# Improving a Minibinder Against a Nucleotidyltransferase, Edit by Edit

The target is a nucleotidyltransferase from Chloroflexota, and the chain shown may be a single domain of it.

Target sequence: MERVRERLDEALKALATLDKLVGLPKPTDIERDAAIQRFEYTFEMTWKAAQAYITDQGLLEASSPKNVIRASFKAGLFDEETAEKFMRLVNDRNSTVHTYKEEFAIQLYTRLAGHAALLRLWLVEIQMRIE

Starting binder sequence: SLSMREQLKYYSDEFLEILFEFQKTMDMDLFDEAFELLKKKFPGADKNEFRDEISKFLGKWDLYHGTDDEEEFFEAFKEFLKQ

Predicted structure:
């Protein structure tokens, strides 16, 4: 439980840094690249917090982001439509090795505000369950 | 003009194979290659619409499937397009 709270605090701090950079109408290349990097880090912290929560609750152990999402869905943390959006978020995270393709990086940036909202939803749901 | 979902119904075997490899690797070169195959049949195809439809399909596939079974993947894609 205390480890879950620590990971939640770290994830929420990371998310705050990402929130400052998403949704800009005309981001510079530097702002865009920083937002993608903050997305990568925030995602890592978020799914690790969720993994810690799943483990603390004695649920099926999940060692990958997609398995943690499946476990979270089965535990009722979010509905099916939201779980599908989380899968799309993970696929975007796995594709960030290709952000050297400017067109992809520009398109990914347009989705980061939605991804940040999804990550907040996940963290808030865990937070509510641990009070 | 045809919706992206209707355009995707004109997939080739080559398109399906590339899409299957894309879902395994998330290699954007494969994504671009799949889109170029679609563009050969539909030169006015919108890449953002293509990305959105493929992302929707893969989200559904990833949620319920944990295997790299090619035949299941092809059947899931065909079923997705019927909706």
């Amino acid at each position: 439980m205390e480890r879950v709270r620590e990971r939640l605090d770290e994830a929420l701090k990371a998310l705050a840094t990402l929130d400052k950079l998403v949704g800009l109408p005309k981001p510079t290349d530097i702002e865009r690249d920083a937002a993608i990097q903050r997305f990568e880090y925030t995602f890592e912290m978020t799914w690790k917090a969720a993994q810690a929560y799943i483990t603390d609750q004695g649920l099926l152990e999940a060692s990958s982001p997609k398995n943690v999402i499946r476990a979270s869905f089965k535990a009722g943390l979010f509905d099916e439509e939201t779980a599908e959006k989380f899968m799309r978020l993970v696929n975007d995270r796995n594709s960030t090795v290709h952000t050297y393709k400017e067109e992809f990086a520009i398109q990914l940036y347009t989705r980061l505000a939605g991804h940040a909202a999804l990550l907040r939803l996940w963290l808030v749901e865990i937070q509510m369950r641990i009070e | 003009s045809l919706s992206m979902r209707e355009q995707l119904k004109y997939y080739s075997d080559e398109f399906l194979e590339i899409l299957f490899e894309f879902q395994k690797t998330m290699d954007m070169d494969l994504f671009d290659e799949a889109f170029e195959l679609l563009k050969k049949k539909f030169p006015g195809a919108d890449k953002n619409e293509f990305r959105d439809e493929i992302s929707k399909f893969l989200g559904k596939w990833d949620l319920y499937h944990g295997t790299d079974d090619e035949e299941e993947f092809f059947e899931a894609f065909k079923e997705f397009l019927k909706q």

Every structure and every binding result described here was computed by a model; none was measured in a laboratory.

## 1. N48R, R51P and S55N

The first mutant carried three edits on the binder's fourth helix, and the parent sequence was the starting design itself. Parent versus mutant, predicted binding: a large advantage to the parent, which was kept. In the parent, binder Arg51 lay against target Gln107, with the like-charged target Arg111 close by. Binder Ser55 rested on target Arg88, and binder Asn48 only grazed Gln107. The model could not settle on a placement for the mutant, so its new contacts cannot be read. Proline commonly disrupts helices, which may have contributed, but the three edits were not separated.

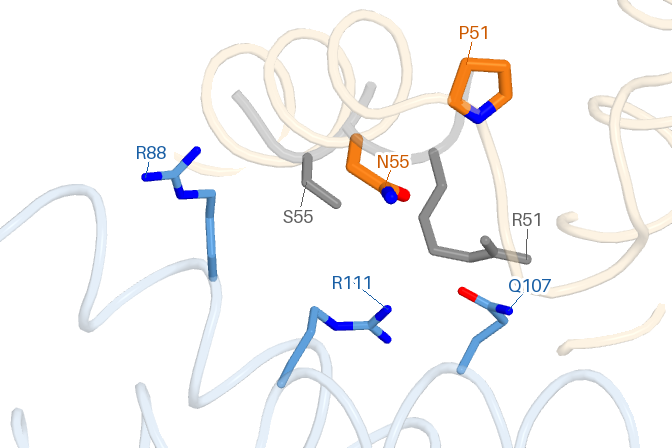
Close-up of R51P and S55N, laid onto the earlier design's pose, near target Arg88, Gln107 and Arg111, with old side chains gray, new ones orange and target residues blue. Here and below, any dashes link polar atoms that lie close in one sampled model; a bond that most other predictions lack is treated as absent in the text.

## 2. M26L and L63I

This mutant swapped one greasy side chain for another at two places: Met26 in a binder loop and Leu63 on helix 4. With both edits, the binder's engagement with the target would likely be severely impaired, so the parent sequence stayed. Before the change, Met26 sat against target Asn91 and Asn94, while Leu63 nestled among target Phe73, Ala83 and Met87. No trustworthy arrangement emerged for the mutant. Both replacements were still hydrophobic, so the loss may reflect shape rather than polarity, though which edit mattered is unknown.

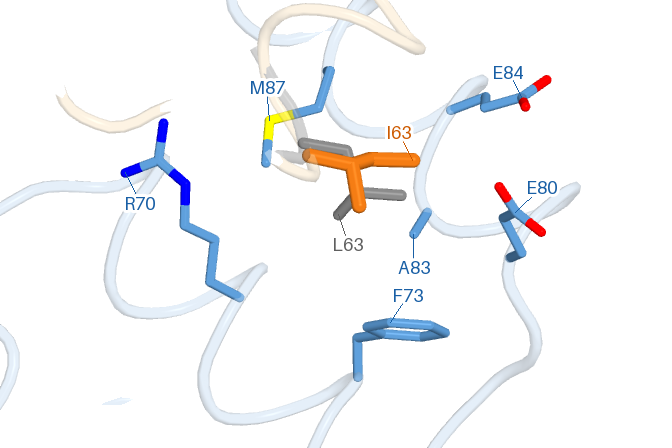
Close-up of L63I near target Phe73, Ala83 and Met87.

## 3. K60R

Here one positively charged side chain replaced another on helix 4. The K60R mutant was predicted to engage the target less strongly than the parent sequence did, and it was set aside. Binder Lys60 had packed against target Glu84 and formed a salt bridge with it. Arg60 was modelled doing exactly the same two things. The contacts therefore do not explain the drop. They do show that keeping the charge and the partner is no guarantee of keeping the predicted strength.

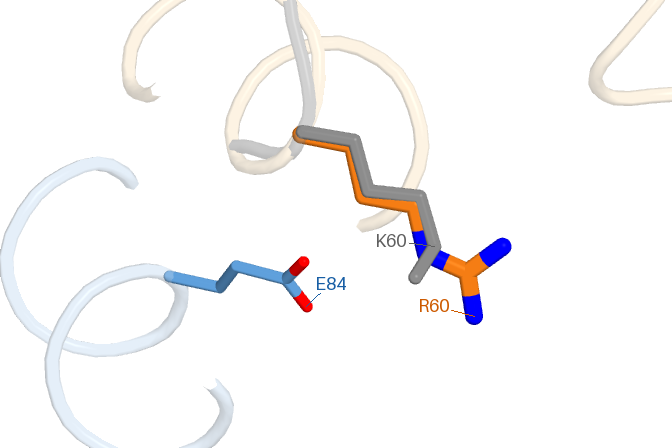
Close-up of K60R beside target Glu84.

## 4. K60I and G66S

The same helix 4 position was edited again, this time to a greasy residue, together with a glycine-to-serine edit in the loop that follows. The model estimated that the pair would diminish binding by a large margin, and the parent sequence was retained. Lys60 had paired its positive charge with target Glu84; isoleucine has no charge to offer. Gly66 had only brushed target Arg70. The mutant's pose was too uncertain to interpret. Loss of the charge pair is a plausible reason, but G66S was not tested apart from it.

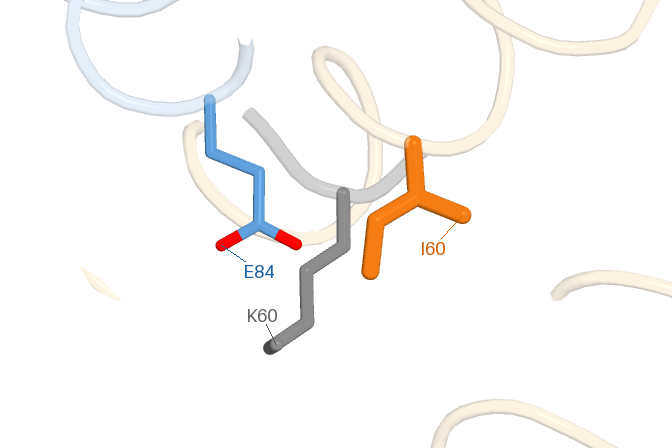
Close-up of K60I beside target Glu84.

## 5. D32W

This edit replaced a small, negatively charged residue on the binder's helix 3 with a large aromatic one. Parent versus mutant, predicted binding: a large advantage to the parent, which remained in place. Asp32 had formed a salt bridge with target Lys101. Tryptophan cannot supply a negative charge, and it is far bulkier. The model found no dependable position for the mutant, so where Trp32 would go is unknown. The likeliest reading is that this spot, facing a lysine, favored an acid.

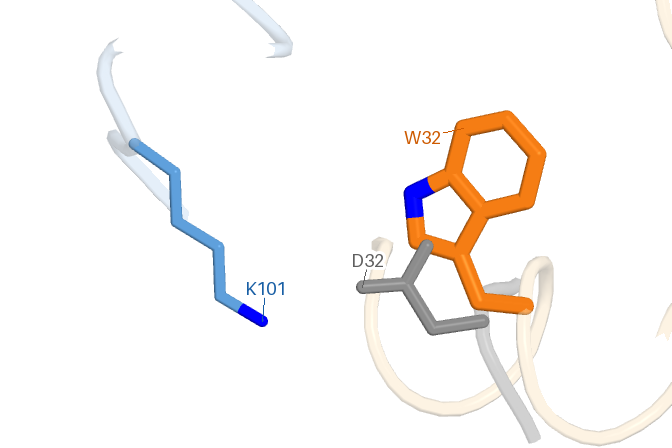
Close-up of D32W near target Lys101.

## 6. Y64L

Near the end of helix 4, a leucine took the place of a tyrosine. If the binder took on Y64L, its engagement with the target would likely be preserved; with no gain to justify a change, the parent sequence stood. Tyr64 had made a hydrogen bond to target Glu80 and packed on it. Leu64 merely grazed that residue. Meanwhile the neighboring binder Leu63 picked up packing against target Glu84, which may have offset part of what was lost. The polar contact at position 64 thus looked dispensable in this setting.

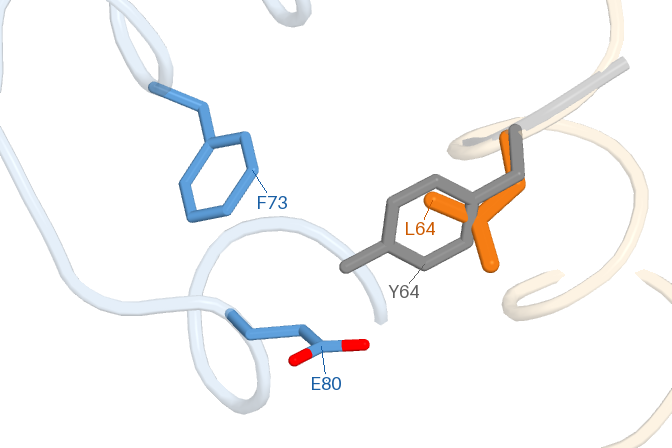
Close-up of Y64L near target Phe73 and Glu80.

## 7. R51K

This mutant kept the positive charge at position 51 of helix 4 but changed the side chain that carried it. It was predicted to engage the target far less strongly than the parent sequence did, and was not carried forward. Arg51 had packed on target Gln107 while sitting near target Arg111, a residue of the same charge. The mutant's own contacts could not be resolved. Lysine would still have faced a like charge, but so did arginine, so the size of the drop is left unexplained.

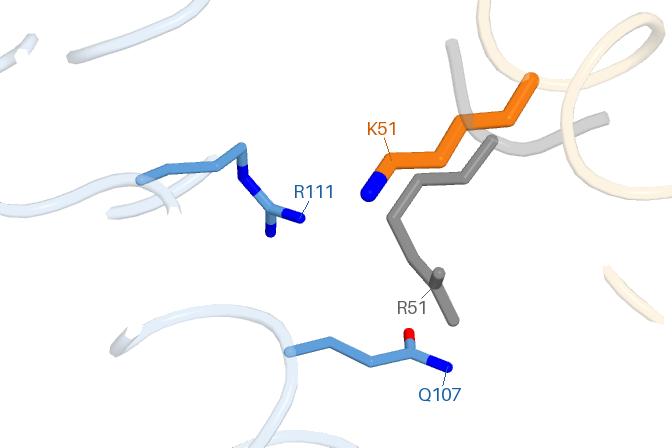
Close-up of R51K near target Gln107 and Arg111.

## 8. K47R and Y64F

Two helix 4 edits came together here, one exchanging positive residues and the other removing a tyrosine's hydroxyl group. The model estimated that they would diminish binding, and the parent sequence was kept. Lys47 had packed on target Glu103 and formed a salt bridge with it; Arg47 instead made a hydrogen bond to target Gln107. Phe64 still packed on target Glu80 but lost the hydrogen bond. The backbone hydrogen bond from binder His65 to target Arg70 also disappeared. Giving up the charge pair with Glu103 may have hurt, but the pair of edits does not isolate it.

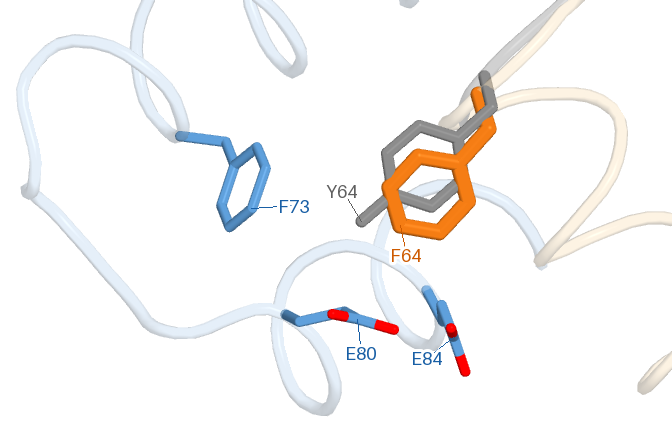
Close-up of Y64F near target Phe73, Glu80 and Glu84.

## 9. G59Q

This edit gave a side chain to a glycine on helix 4. Parent versus mutant, predicted binding: a large advantage to the parent, which continued unchanged. Gly59 had lightly touched target Glu84, Met87 and Arg88, so it lay close to the target's surface. No reliable pose was obtained with glutamine there. A reasonable inference is crowding: glycine is the smallest residue, and a longer side chain may have had no room at this close approach.

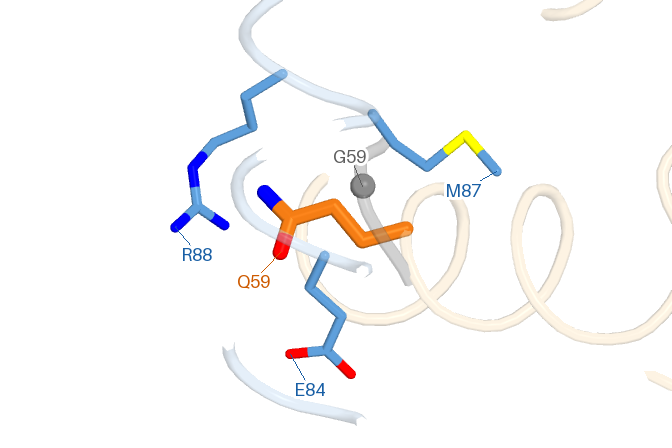
Close-up of G59Q near target Glu84, Met87 and Arg88.

## 10. Y10S and D29N

One edit fell on the binder's helix 1, away from the target, and the other on helix 3, at the interface. With both, the binder's engagement with the target would likely be enhanced, and this mutant became the new parent sequence. Position 10 had no steady target contact before or after. At position 29, the salt bridge from Asp29 to target Lys101 gave way to a hydrogen bond from Asn29 to the same lysine. Asp32 was now also modelled near target Glu103, a like charge. Removing one negative charge from this region may have helped, yet Y10S was never tested alone and could have contributed.

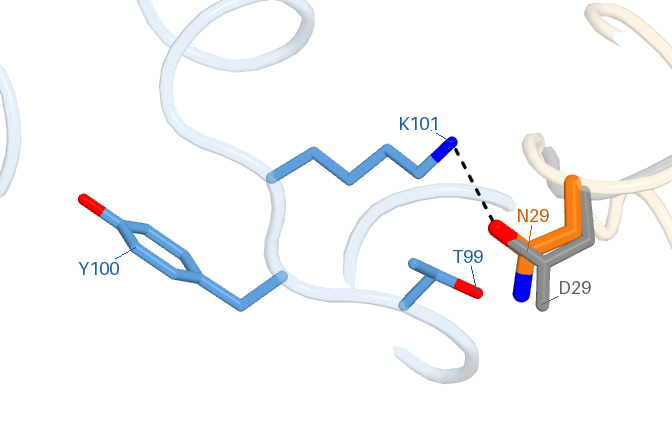
Close-up of D29N near target Thr99, Tyr100 and Lys101.

## 11. R51H

Position 51 was edited again, now in the updated parent. The R51H mutant was predicted to engage the target more strongly than the parent sequence did, so it took over that role. Arg51 had packed on target Gln107, made a hydrogen bond to it and sat close to target Arg111. His51 dropped those contacts and only skimmed target Asp92 and Arg111. The close approach of binder Asp32 to target Glu103 also vanished. Histidine is largely uncharged at neutral pH, so relief from the like charge of Arg111 may have outweighed the lost contacts.

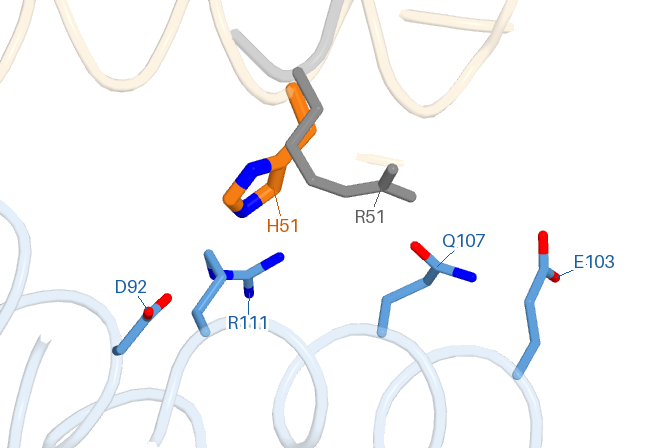
Close-up of R51H near target Asp92, Glu103, Gln107 and Arg111.

## 12. H51N and L58Q

This mutant replaced the new histidine with asparagine and, further along helix 4, turned a greasy leucine into a polar glutamine. The model estimated that the two edits would diminish binding greatly; the parent sequence, with His51, was retained. Asn51 touched target Arg88 and Arg111 only lightly, and position 58 made the same faint contact with target Asn91 as before. The losses lay elsewhere: binder Tyr64 no longer packed on target Phe73, and binder His65 lost its backbone hydrogen bond to target Arg70. Being uncharged at position 51 was evidently not enough to ensure strong predicted binding, although L58Q may be responsible for the drop.

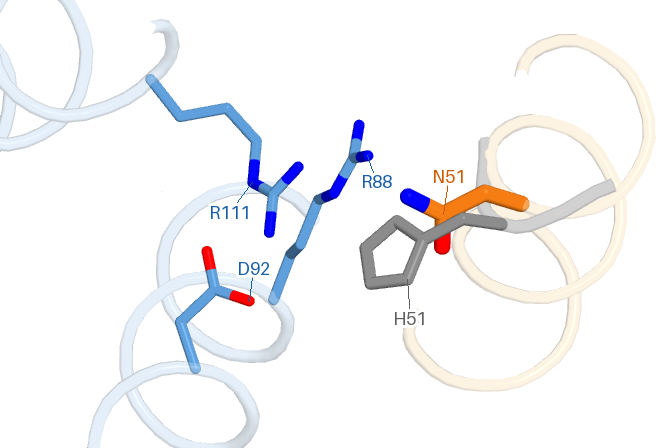
Close-up of H51N near target Arg88, Asp92 and Arg111.

## 13. K56F and G59P

Helix 4 received an aromatic residue at position 56 and a proline at position 59. Parent versus mutant, predicted binding: advantage to the parent, which stayed in use. Lys56 had only brushed target Arg88, and Phe56 made no steady contact. Pro59 gained packing against target Glu84 and Arg88. Around them, though, binder Met28 stopped packing on target Ser95, Lys47 lost its salt bridge with target Glu103, and Lys60 no longer packed on target Glu84. Proline may have disturbed the helix carrying the two lysines, but the edits were not separated.

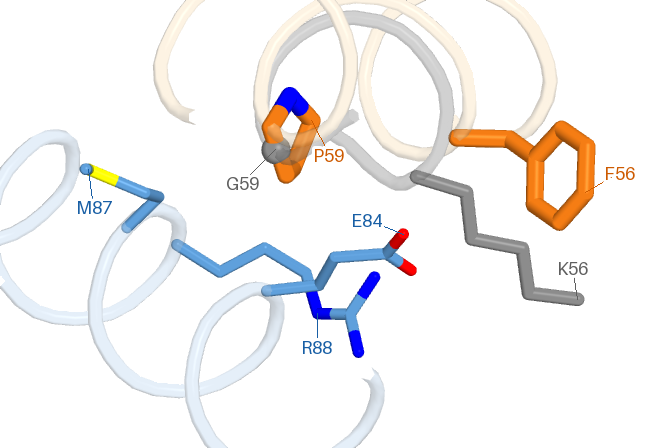
Close-up of K56F and G59P near target Glu84, Met87 and Arg88.

## 14. I18V

This edit trimmed a greasy residue slightly on the binder's helix 2. If the binder took on I18V, its engagement with the target would likely be preserved, and the parent sequence was left as it was. Neither Ile18 nor Val18 had a steady contact with the target. The small change in size, made away from the interface, fits a neutral prediction.

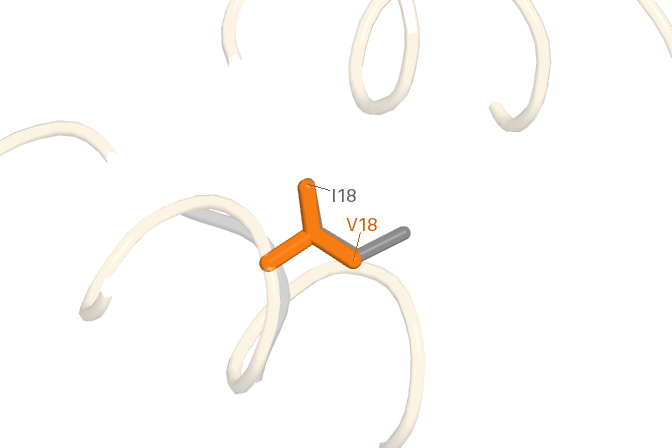
Close-up of I18V, with no target residue near enough to be drawn.

## 15. R5K

On helix 1, a lysine replaced an arginine. The R5K mutant was predicted to engage the target about as strongly as the parent sequence did, so nothing was carried forward. Position 5 made no steady target contact with either residue, and the positive charge was unchanged. With neither the interface nor the charge altered, there was little reason for binding to shift.

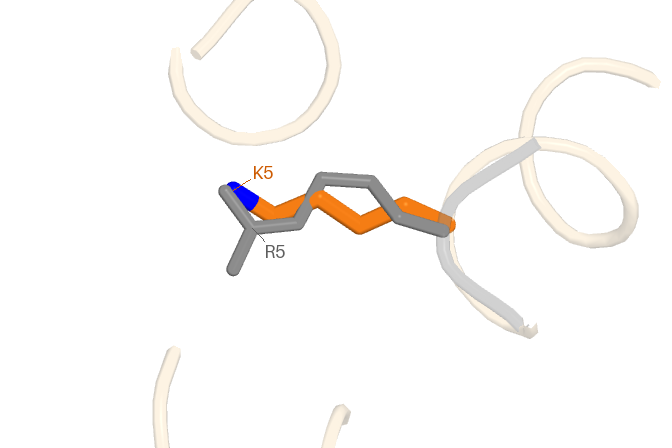
Close-up of R5K, with no target residue near enough to be drawn.

## 16. M28E and N29D

Two neighboring helix 3 positions became acidic, one of them returning to the starting design's aspartate. The model estimated that the edits would diminish binding by a wide margin, and the parent sequence was kept. Met28 had packed on target Ser95 and Phe104; Glu28 still packed on Phe104 and made a hydrogen bond to Ser95. Asp29 regained the salt bridge with target Lys101 in place of a hydrogen bond. Elsewhere, binder His51 gained packing on target Arg111, while Tyr64 lost its packing on target Phe73. A charged residue may suit the neighborhood of Phe104 less well than methionine, but the edits' shares cannot be divided.

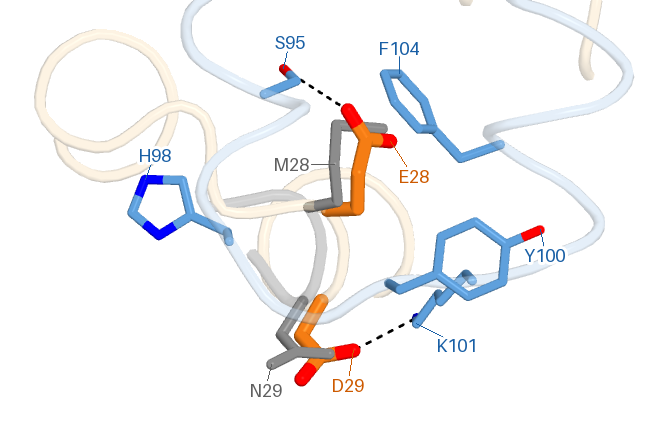
Close-up of M28E and N29D near target Ser95, Lys101 and Phe104.

## 17. D52E, Y64H and H65K

Three edits came together: a longer acid in helix 4, a histidine near that helix's end, and a lysine in the adjoining loop. Parent versus mutant, predicted binding: advantage to the mutant, which became the parent sequence. Asp52 had made no steady contact, whereas Glu52 formed a salt bridge with target Arg88. His64 kept the hydrogen bond and packing to target Glu80 but gave up Tyr64's packing on target Phe73. Lys65 lost His65's backbone hydrogen bond to target Arg70, which it now barely met. The new charge pair at Arg88 is an attractive explanation, though not an isolated one.

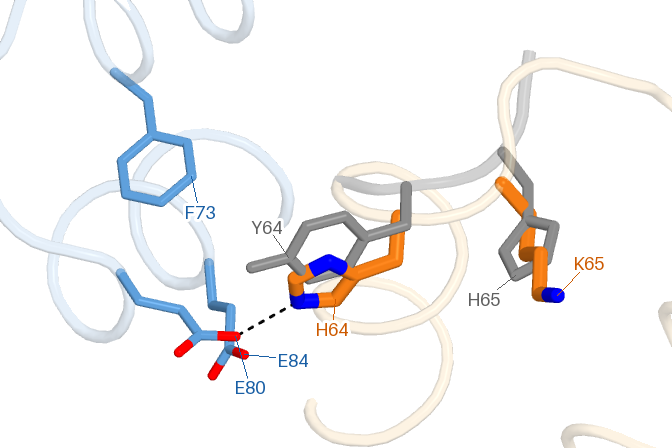
Close-up of Y64H and H65K near target Phe73, Glu80 and Glu84.

## 18. K56R

Position 56 on helix 4 exchanged one positive residue for another. With K56R, the binder's engagement with the target would likely be preserved, and the parent sequence remained. Lys56 and Arg56 both made only passing contact with target Arg88. Since charge and contact were essentially unchanged, a neutral prediction is unsurprising.

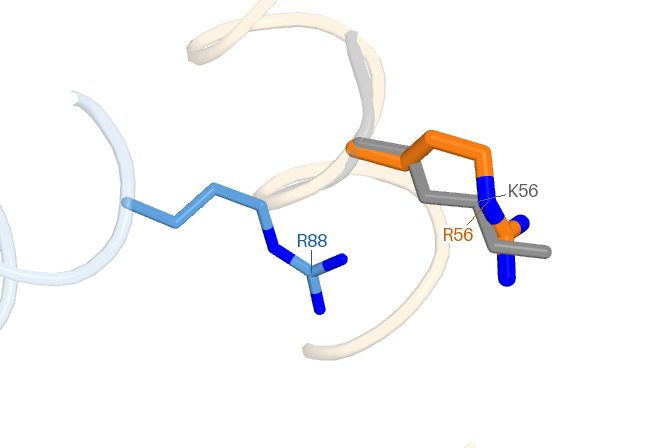
Close-up of K56R near target Arg88.

## The final design

The best design overall was the parent sequence left standing after the last edit. It combined Y10S, D29N, R51H, D52E, Y64H and H65K, and was predicted to bind far better than the starting design.

Final binder sequence: SLSMREQLKSYSDEFLEILFEFQKTMDMNLFDEAFELLKKKFPGADKNEFHEEISKFLGKWDLHKGTDDEEEFFEAFKEFLKQ

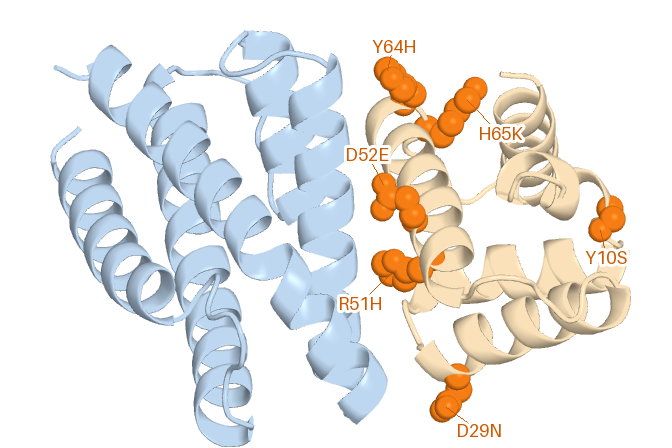
The whole final complex, with the target pale blue, the binder pale orange and the side chains that differ from the start shown as orange spheres.

## What this target wants from a binder

The predictions favor charges matched to the target's own. Lysine at binder position 60 faced target Glu84, and arginine there was predicted weaker despite identical contacts. Lysine at 47 paired with target Glu103, and its one replacement, tested alongside another edit, fared worse. Asp32 answered target Lys101 and did not tolerate tryptophan. Asn29 and Glu52, facing target Lys101 and Arg88, both arrived in improved mutants, but alongside other edits. Asp62, never edited, contacted target Lys66, Arg70, Met87 and Asn91 in the final model, so it is a sensible residue to leave alone.

Hydrophobic side chains are favored at positions 26, 28 and 63, where Met26, Met28 and Leu63 met target Asn91 and Asn94, Ser95 and Phe104, and Ala83 and Met87. Even conservative swaps at 26 and 63 coincided with a large predicted loss, although they were tried only together.

Position 51 favored histidine over arginine; lysine did very poorly, as did proline and asparagine in combination with other edits. Position 59 is best left as glycine, since glutamine alone and proline in a pair were both predicted to weaken binding. Position 64 was more forgiving: leucine matched tyrosine, and histidine appeared in an improved mutant. Positions 5, 18 and 56 accepted close substitutes without a predicted change.

The predictions therefore advise against bulk at Gly59, loss of the charges facing Glu84 and Lys101, and the assumption that a similar side chain, or even an identical set of contacts, will preserve binding.